The target was a MaoC family dehydratase from Ferroplasma. Its site combined hydrophobic strand residues with nearby loops and part of a helix, and the binder was a nanobody. All structures and binding effects described here were computed and would need confirming by experiment.

Target sequence: MNKTIVVTGSRTITEADIIMFAGISGDTHPATTNREYAANTSINGKIIAHGLLVISVSEGLFVMTNYYDWERIPLVTLGFENVRFPNPVFQGDTIHSEISIVSTRNSRSQKDKKVIVFHVEVKNQKGDTVCEYDHPLLVEVEEK

Starting nanobody: EVQLVESGGGLVQAGGSLRLSCVASGIDISDHLLAWYRQPPGNERDWVATILLVLKHYADSVKGRFTVSRDNAKNTLYLQMNSLEPEDTATYYCWDYQADIWGQGTLVTVSS

The predicted pose of the binder on its target:
């Protein structure tokens, strides 16, 4: 439907990343922290990444594109909407994002700004979609 | 009828400057994602620059030399090209993401 405007760089999600995220988030579900548990319950026997870790990494990949220049034009995240995780991310998977635009709308409270809703589709090394969401950002209409 | 029409191309000496225009009719482009592409002779169409509201993004090959801008009152997209090099020789096209339409192109030739 919507054409891709930018393809991000890629990043490998390691078990170390997952363990650190479990520590910082407090979400220590054994599928993310216990290799024996994962071996008996995961479809490929590997530790799986938290969905929120995948979103967090995907946001970092978007920032690294310099598509929005936070040093010169601040962008304000308004939300993450319609979040889906069609396929899991396992330790050792490499992910990247393909970004498109869903819509542009007026800001309800700030006349000099608009809301751009980006669609972010996160894919693994096999081309499978592992996460997707809409990402509304508040953007200046004109430079001041 | 929705149209994009480029103009401003021509022959210019290396080191020179040129400003391209892309006039839109039949649509309001003020909050659209707009882009410039170029097609060097015998090559594929390459992305040059994108503008969306205040957001601007450039190909590495043109950063610091080219500036994209928009005049909403004139419904016109611009590309200011400075420090032109022979490698910038191409037909330049504008594109509107939301409408998925292209202009007809304007030829830029940079001579040494």
């Amino acid at each position: 439907m919507n054409k891709t405007i930018v393809v991000t760089g890629s990043r490998t999600i390691t078990e170390a990343d997952i363990i650190m995220f479990a520590g910082i988030s407090g979400d220590t579900h054994p599928a993310t922290t216990n290799r024996e548990y994962a071996a008996n319950t995961s479809i490929n026997g590997k530790i799986i990444a938290h969905g929120l870790l995948v979103i967090s990494v995907s946001e970092g990949l978007f920032v690294m594109t310099n598509y929005y220049d936070w040093e010169r034009i601040p962008l304000v995240t308004l939300g993450f909407e319609n979040v889906r995780f069609p396929n899991p991310v396992f330790q050792g998977d490499t992910i990247h994002s393909e970004i498109s635009i869903v819509s542009t709308r007026n800001s309800r409270s700030q006349k000099d700004k608009k809301v751009i809703v980006f669609h972010v589709e996160v894919k693994n090394q096999k081309g499978d979609t592992v996460c997707e969401y809409d990402h509304p950002l508040l953007v200046e209409v004109e430079e001041k | 009828e929705v149209q994009l029409v480029e103009s401003g191309g021509g022959l210019v000496q290396a080191g020179g400057s040129l400003r391209l225009s892309c006039v839109a009719s039949g649509i309001d482009i003020s909050d659209h994602l707009l882009a410039w592409y170029r097609q060097p002779p015998g090559n594929e169409r390459d992305w040059v620059a994108t503008i969306l509201l205040v957001l601007k993004h450039y190909a590495d090959s043109v950063k610091g030399r080219f500036t994209v801008s928009r005049d909403n009152a004139k419904n016109t997209l611009y590309l200011q090209m400075n420090s032109l090099e022979p490698e910038d020789t191409a037909t330049y096209y504008c594109w509107d993401y939301q409408a998925d339409i292209w202009g007809q192109g304007t030829l830029v030739t940079v001579s040494s």

Residues are numbered sequentially along each chain, not by an antibody convention. Each variant was made from the best design so far, called the parent.

## Variant 1: L53W + V54A + K56L

Predicted binding was greatly diminished by L53W + V54A + K56L. In the parent's CDR2, Leu53 lay against target Lys114, Ile116, Val139 and Val141, Val54 met target Ile73 and nearby glutamates, and Lys56 grazed target Glu143. The variant could not be placed reliably. Tryptophan may have been too bulky, but its effect was not isolated.

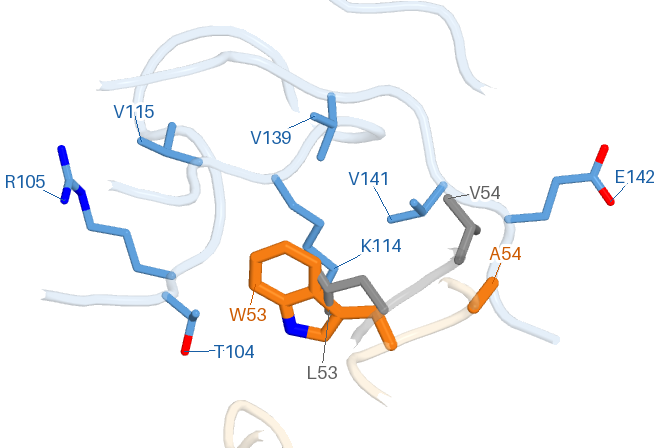
L53W + V54A near target Lys114, Val139 and Val141, with old side chains gray, new ones orange and target residues blue. Throughout, dashed lines are the polar contacts of just the one model drawn; a bond that most other predictions lack is treated as absent in the text.

## Variant 2: L33I + L55F

The L33I + L55F change badly hurt modelled binding. Binder Leu33 had rested on target Ile5 and Ile101, and binder Leu55 on target Tyr68, Leu75 and Val139. Both positions stayed hydrophobic, yet no dependable complex emerged, suggesting that shape mattered too.

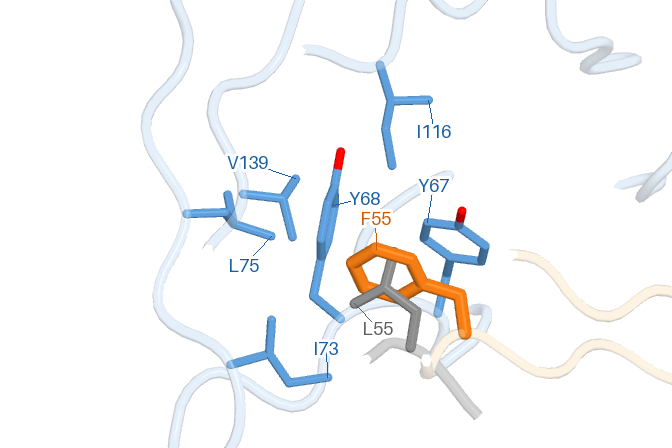
L55F beside target Tyr68, Leu75 and Val139.

## Variant 3: L33I + K56L + H57M

The predicted interaction of L33I + K56L + H57M gained greatly in strength, making this the new parent. Binder His57 had hydrogen-bonded to target Thr65's backbone and touched target Tyr67. In a shifted pose, Met57 lay against target Val6, Phe62 and Thr65, a plausible home for a flexible, nonpolar chain. Binder Leu56 made a backbone hydrogen bond with target Tyr67, while Ile33 kept leucine's partners.

Framework Tyr37 and Trp47 gained hydrogen bonds to the backbone of target Thr4 and Ile5, although binder Asp31 lost some packing. No single substitution could be credited.

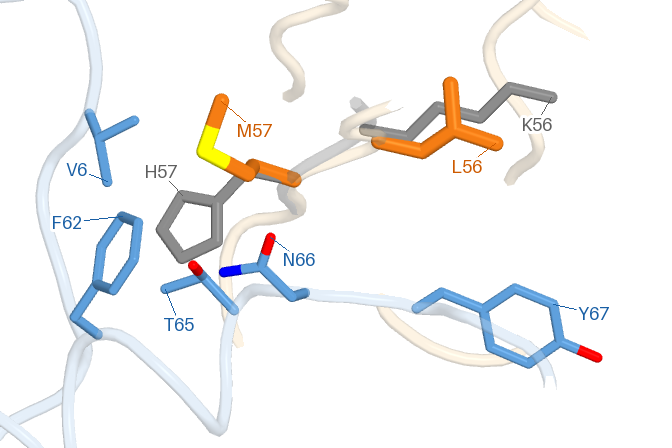
K56L + H57M near target Val6, Phe62 and Tyr67, with the old binder superimposed on the new pose.

## Variant 4: L53F + L56R + M57R

The binder with L53F + L56R + M57R was a much weaker predicted hit than the parent. Its placement was uncertain. Arginine brought charge where binder Met57 had met target Val6 and Phe62, a possible mismatch, though either other substitution could have contributed.

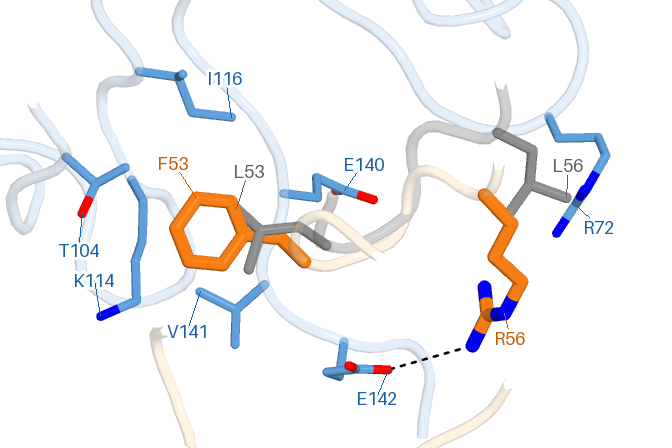
L53F + L56R with target Arg72, Lys114, Ile116 and Val141.

## Variant 5: L55V + Y97N

Introducing L55V + Y97N sharply lowered predicted affinity. The shorter Val55 kept target Leu75 but lost target Val139. In CDR3, Tyr97 had covered target Ile5 and Ile101 and hydrogen-bonded to the latter's backbone, whereas Asn97 scarcely reached them. Both substitutions thus gave up hydrophobic contact.

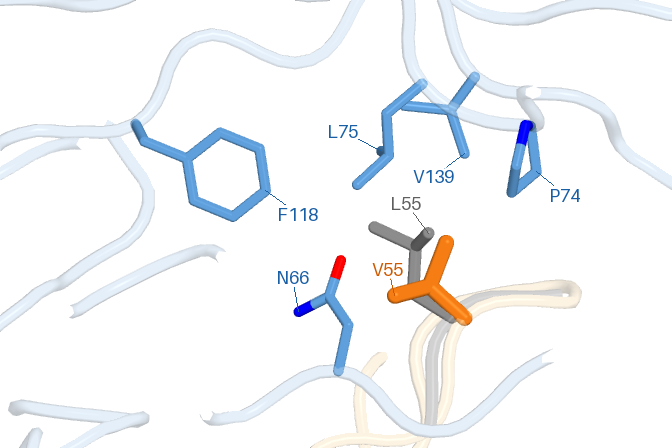
L55V beside target Leu75 and Val139.

## Variant 6: T50V + Y97S

The computed interface for T50V + Y97S was far worse than the parent's. No trustworthy pose was found. Valine lacked the hydroxyl with which binder Thr50 had bonded to target Ile5's backbone, and serine lacked binder Tyr97's ring. This pair alone could not separate those losses.

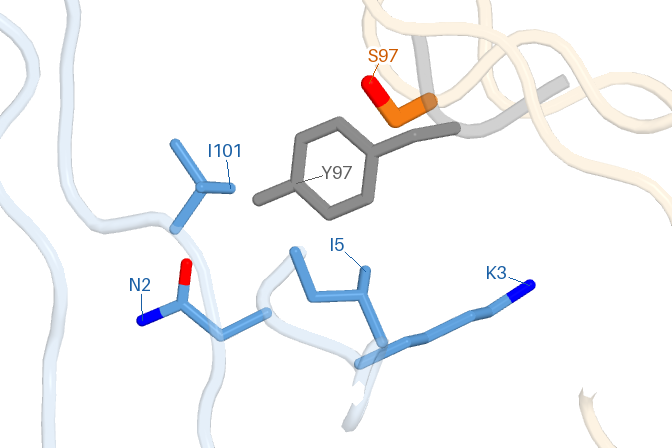
Y97S near target Lys3, Ile5 and Ile101.

## Variant 7: L53R + V54I + L56V

With L53R + V54I + L56V, expected binding fell steeply, and the binder found no convincing position. Arginine may have suited binder Leu53's largely nonpolar surroundings poorly, especially beside positively charged target Lys114, but positions 54 and 56 changed shape as well.

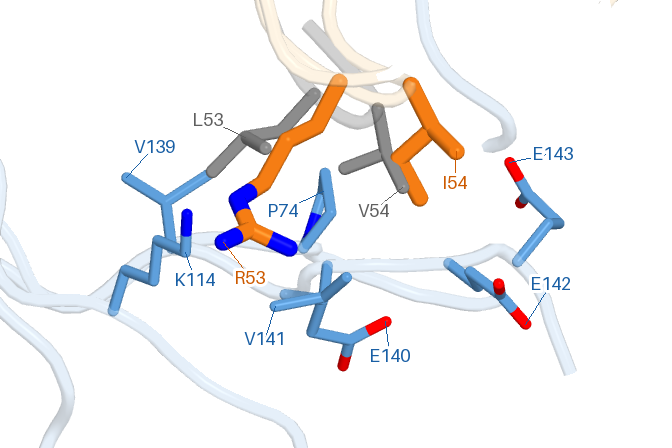
L53R + V54I overlaid on the parent's pose, near target Lys114, Val139 and Glu140.

## Variant 8: L52I

The L52I change was roughly neutral for predicted binding, and the parent stayed. Isoleucine touched target Ile116 and Phe118 as leucine had, so this patch apparently accepted either isomer. Binder Leu53 and Leu55 lost contact with target Ile116 and Val139, respectively, at no evident cost.

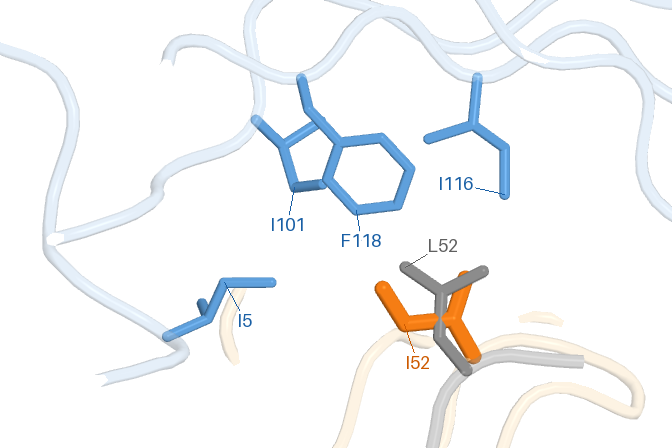
L52I beside target Ile116 and Phe118.

## Variant 9: L55Y + Y58I + Y97K

The modelled interaction of L55Y + Y58I + Y97K lost much of the parent's strength, leaving no reliable pose. Binder Tyr58 had leaned on target Tyr67, and binder Tyr97 on target Ile5 and Ile101. Removing both rings while enlarging position 55 offered several possible causes.

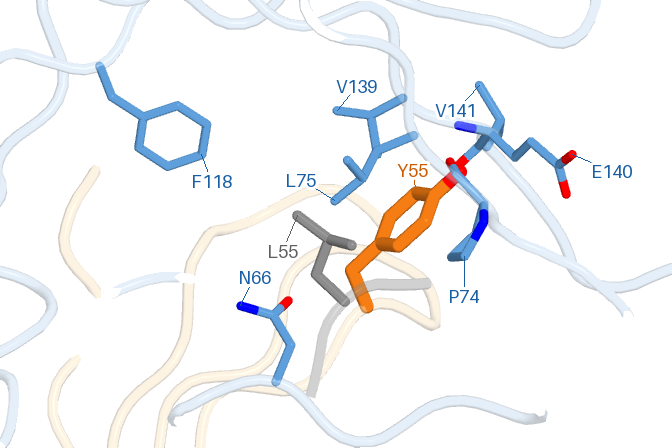
L55Y overlaid on the parent's pose, near target Leu75 and Val139.

## Variant 10: T50V + L52I

The binder with T50V + L52I was a stronger predicted hit and became the parent. Val50 gave up threonine's hydrogen bond but touched target Val6 as well as Ile5, while binder Ile52 kept leucine's partners. Target Ile5 also gained packing from binder Ala35 and a backbone hydrogen bond from binder Tyr37, while losing binder Trp47.

Since L52I alone was neutral, T50V probably supplied the gain, at least alongside Ile52. A nonpolar side chain may have suited this strand better.

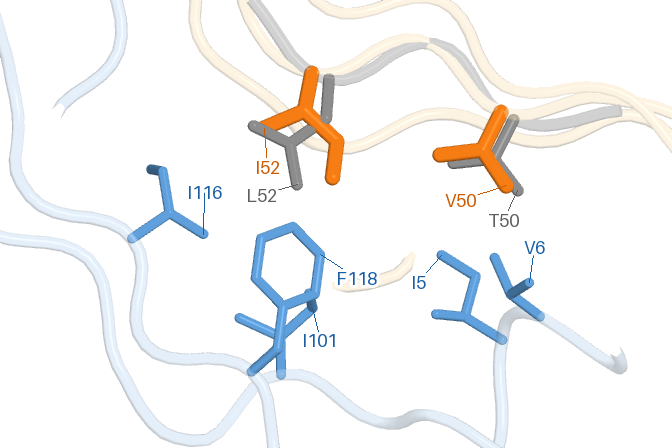
T50V + L52I with target Ile5, Val6, Ile116 and Phe118.

## Variant 11: A35W

Introducing A35W greatly lowered computed affinity. Binder Ala35's methyl group had already reached target Ile5, so there was probably no room for an indole ring. The complex could not be modelled with confidence.

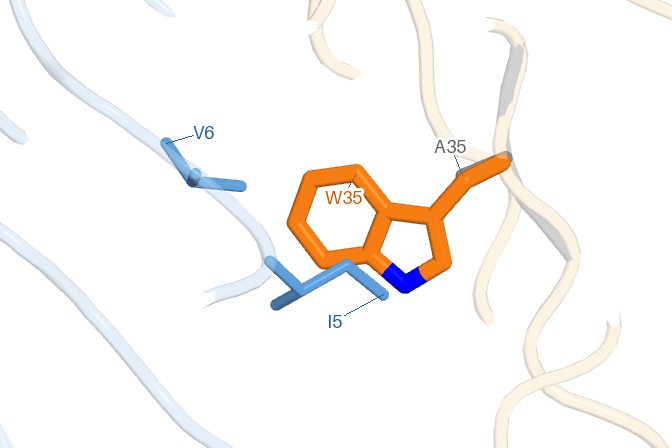
A35W overlaid on the parent's pose, beside target Ile5 and Val6.

## Variant 12: V54A + Y97Q

The interface for V54A + Y97Q was predicted to be far worse than the parent's. Ala54 touched fewer residues than valine but formed a backbone hydrogen bond with target Glu140. Gln97 held no lasting contact, whereas tyrosine had packed against target Lys3, Ile5 and Ile101 and bonded to the backbones of Lys3 and Ile101.

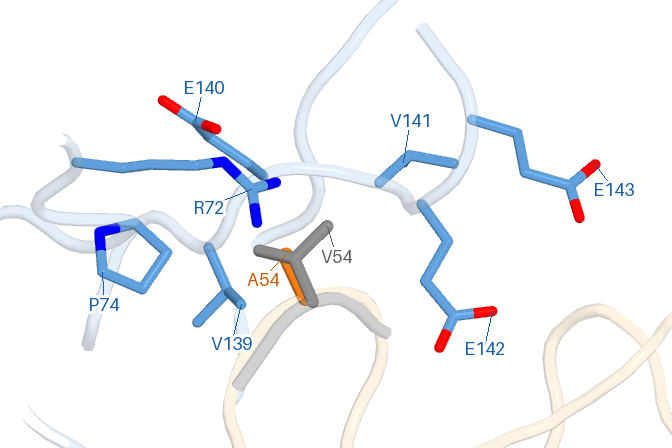
V54A near target Pro74, Glu140 and Glu142.

## Variant 13: V54A

Predicted binding was enhanced by V54A alone, and it was carried forward. Valine had touched target Pro74, Glu140, Glu142 and Glu143. Alanine kept only Glu140 and added a backbone hydrogen bond with it, perhaps because a smaller side chain let the main chains approach. This result also pointed to Y97Q as the previous variant's liability.

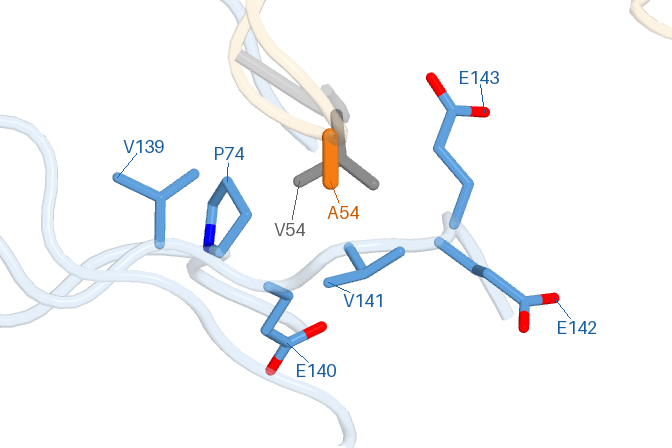
V54A beside target Pro74, Glu140 and Glu143.

## Variant 14: V50I

The V50I change hurt modelled binding. Isoleucine still met target Ile5, but binder Ala35 lost that contact and binder Tyr37 lost its hydrogen bond to target Thr4. The extra carbon may have held these neighbours away.

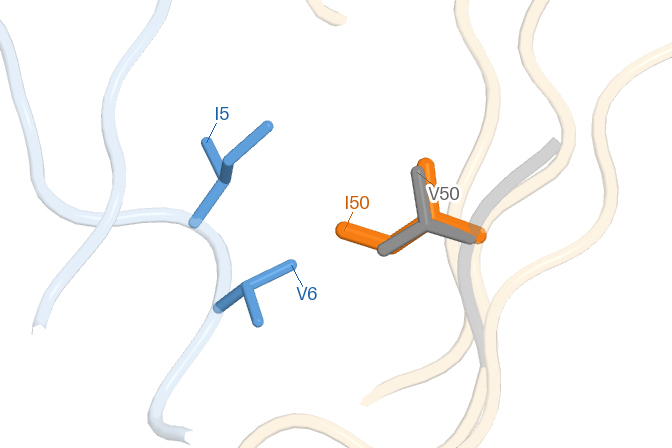
V50I beside target Ile5 and Val6.

## Variant 15: L56K + M57H

The predicted interaction of L56K + M57H weakened greatly against the parent's. Restoring these starting residues left no credible pose. Binder Leu56 had bonded to target Tyr67's backbone and Met57 had covered target Val6 and Phe62, an arrangement the more polar pair may have failed to support.

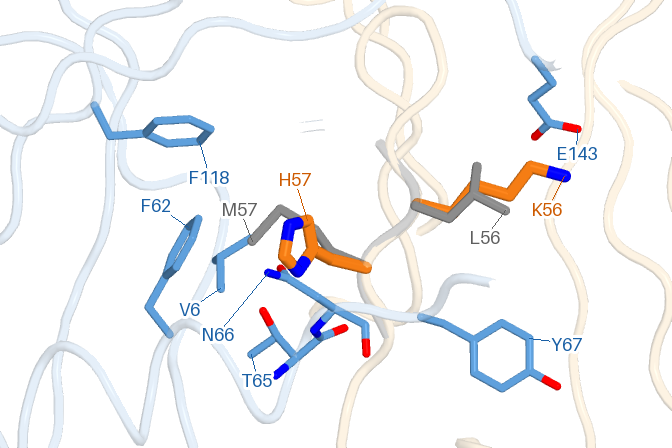
L56K + M57H overlaid on the parent's pose, near target Val6, Phe62 and Tyr67.

## Variant 16: M57Y + Y97M

The binder with M57Y + Y97M was a far weaker computed hit, and its position was unresolved. Tyrosine at 57 may have crowded target Val6 and Phe62, while methionine at 97 could not reproduce the old hydroxyl's hydrogen bonding.

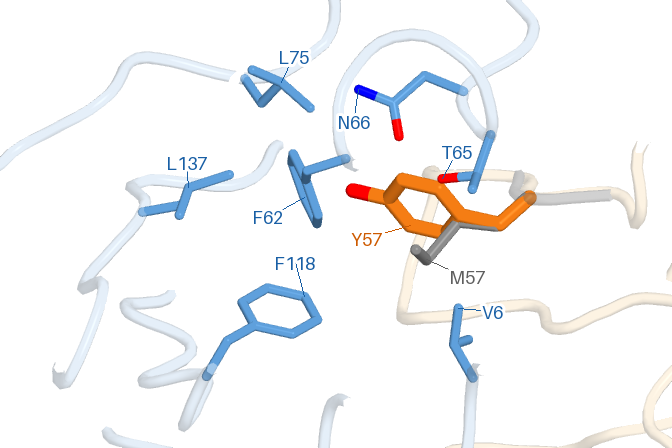
M57Y overlaid on the parent's pose, near target Val6, Phe62 and Thr65.

## Variant 17: I33L + M57I

Introducing I33L + M57I sharply lowered expected affinity. Binder Ile33 had touched target Ile101, and binder Met57 target Val6, Phe62 and Thr65. Branched isoleucine may have lacked methionine's reach, but without a reliable pose the contacts could not settle the cause.

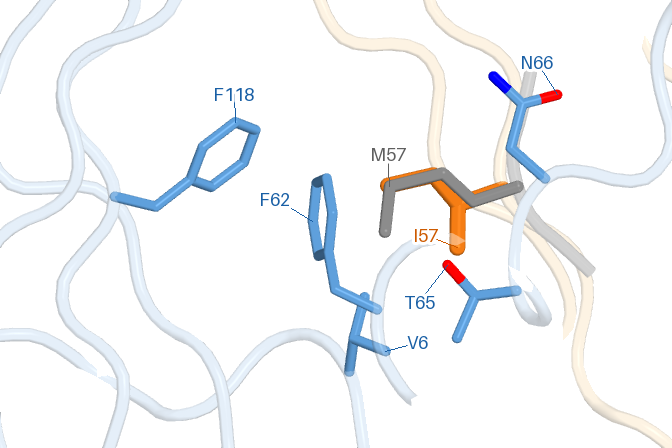
M57I near target Val6, Phe62 and Thr65.

## The resulting design

Variant 13 was the best overall, carrying L33I + T50V + L52I + V54A + K56L + H57M. Its predicted binding was far better than the starting nanobody's, and its interface was modelled confidently.

Final sequence: EVQLVESGGGLVQAGGSLRLSCVASGIDISDHILAWYRQPPGNERDWVAVIILALLMYADSVKGRFTVSRDNAKNTLYLQMNSLEPEDTATYYCWDYQADIWGQGTLVTVSS

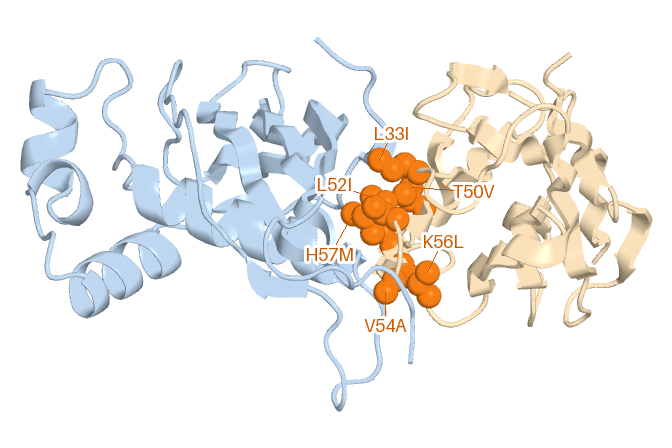
The whole final complex, with the target pale blue, the binder pale orange and substituted side chains as orange spheres.

The predictions favored closely fitted hydrophobic side chains, supported by hydrogen bonds to the target's backbone. Around target Ile5 and Ile101, that meant binder Ile33, small Ala35, valine at 50 and especially Tyr97, which both packed and hydrogen-bonded. In CDR2, they favored leucine or isoleucine at 52, alanine at 54 beside target Glu140, and Leu56 paired with flexible Met57 near target Tyr67 and Phe62. Framework Tyr37 and Trp47 bonded to the target's backbone, and binder Asp31 and Asp100 formed salt bridges with target Lys114 and Lys3.

The predictions argued against replacing binder Tyr97 or enlarging positions 35 and 50. They also favored keeping leucine at 53 and 55 and avoiding charged or aromatic replacements across 53 to 57, although those were tried only in combination.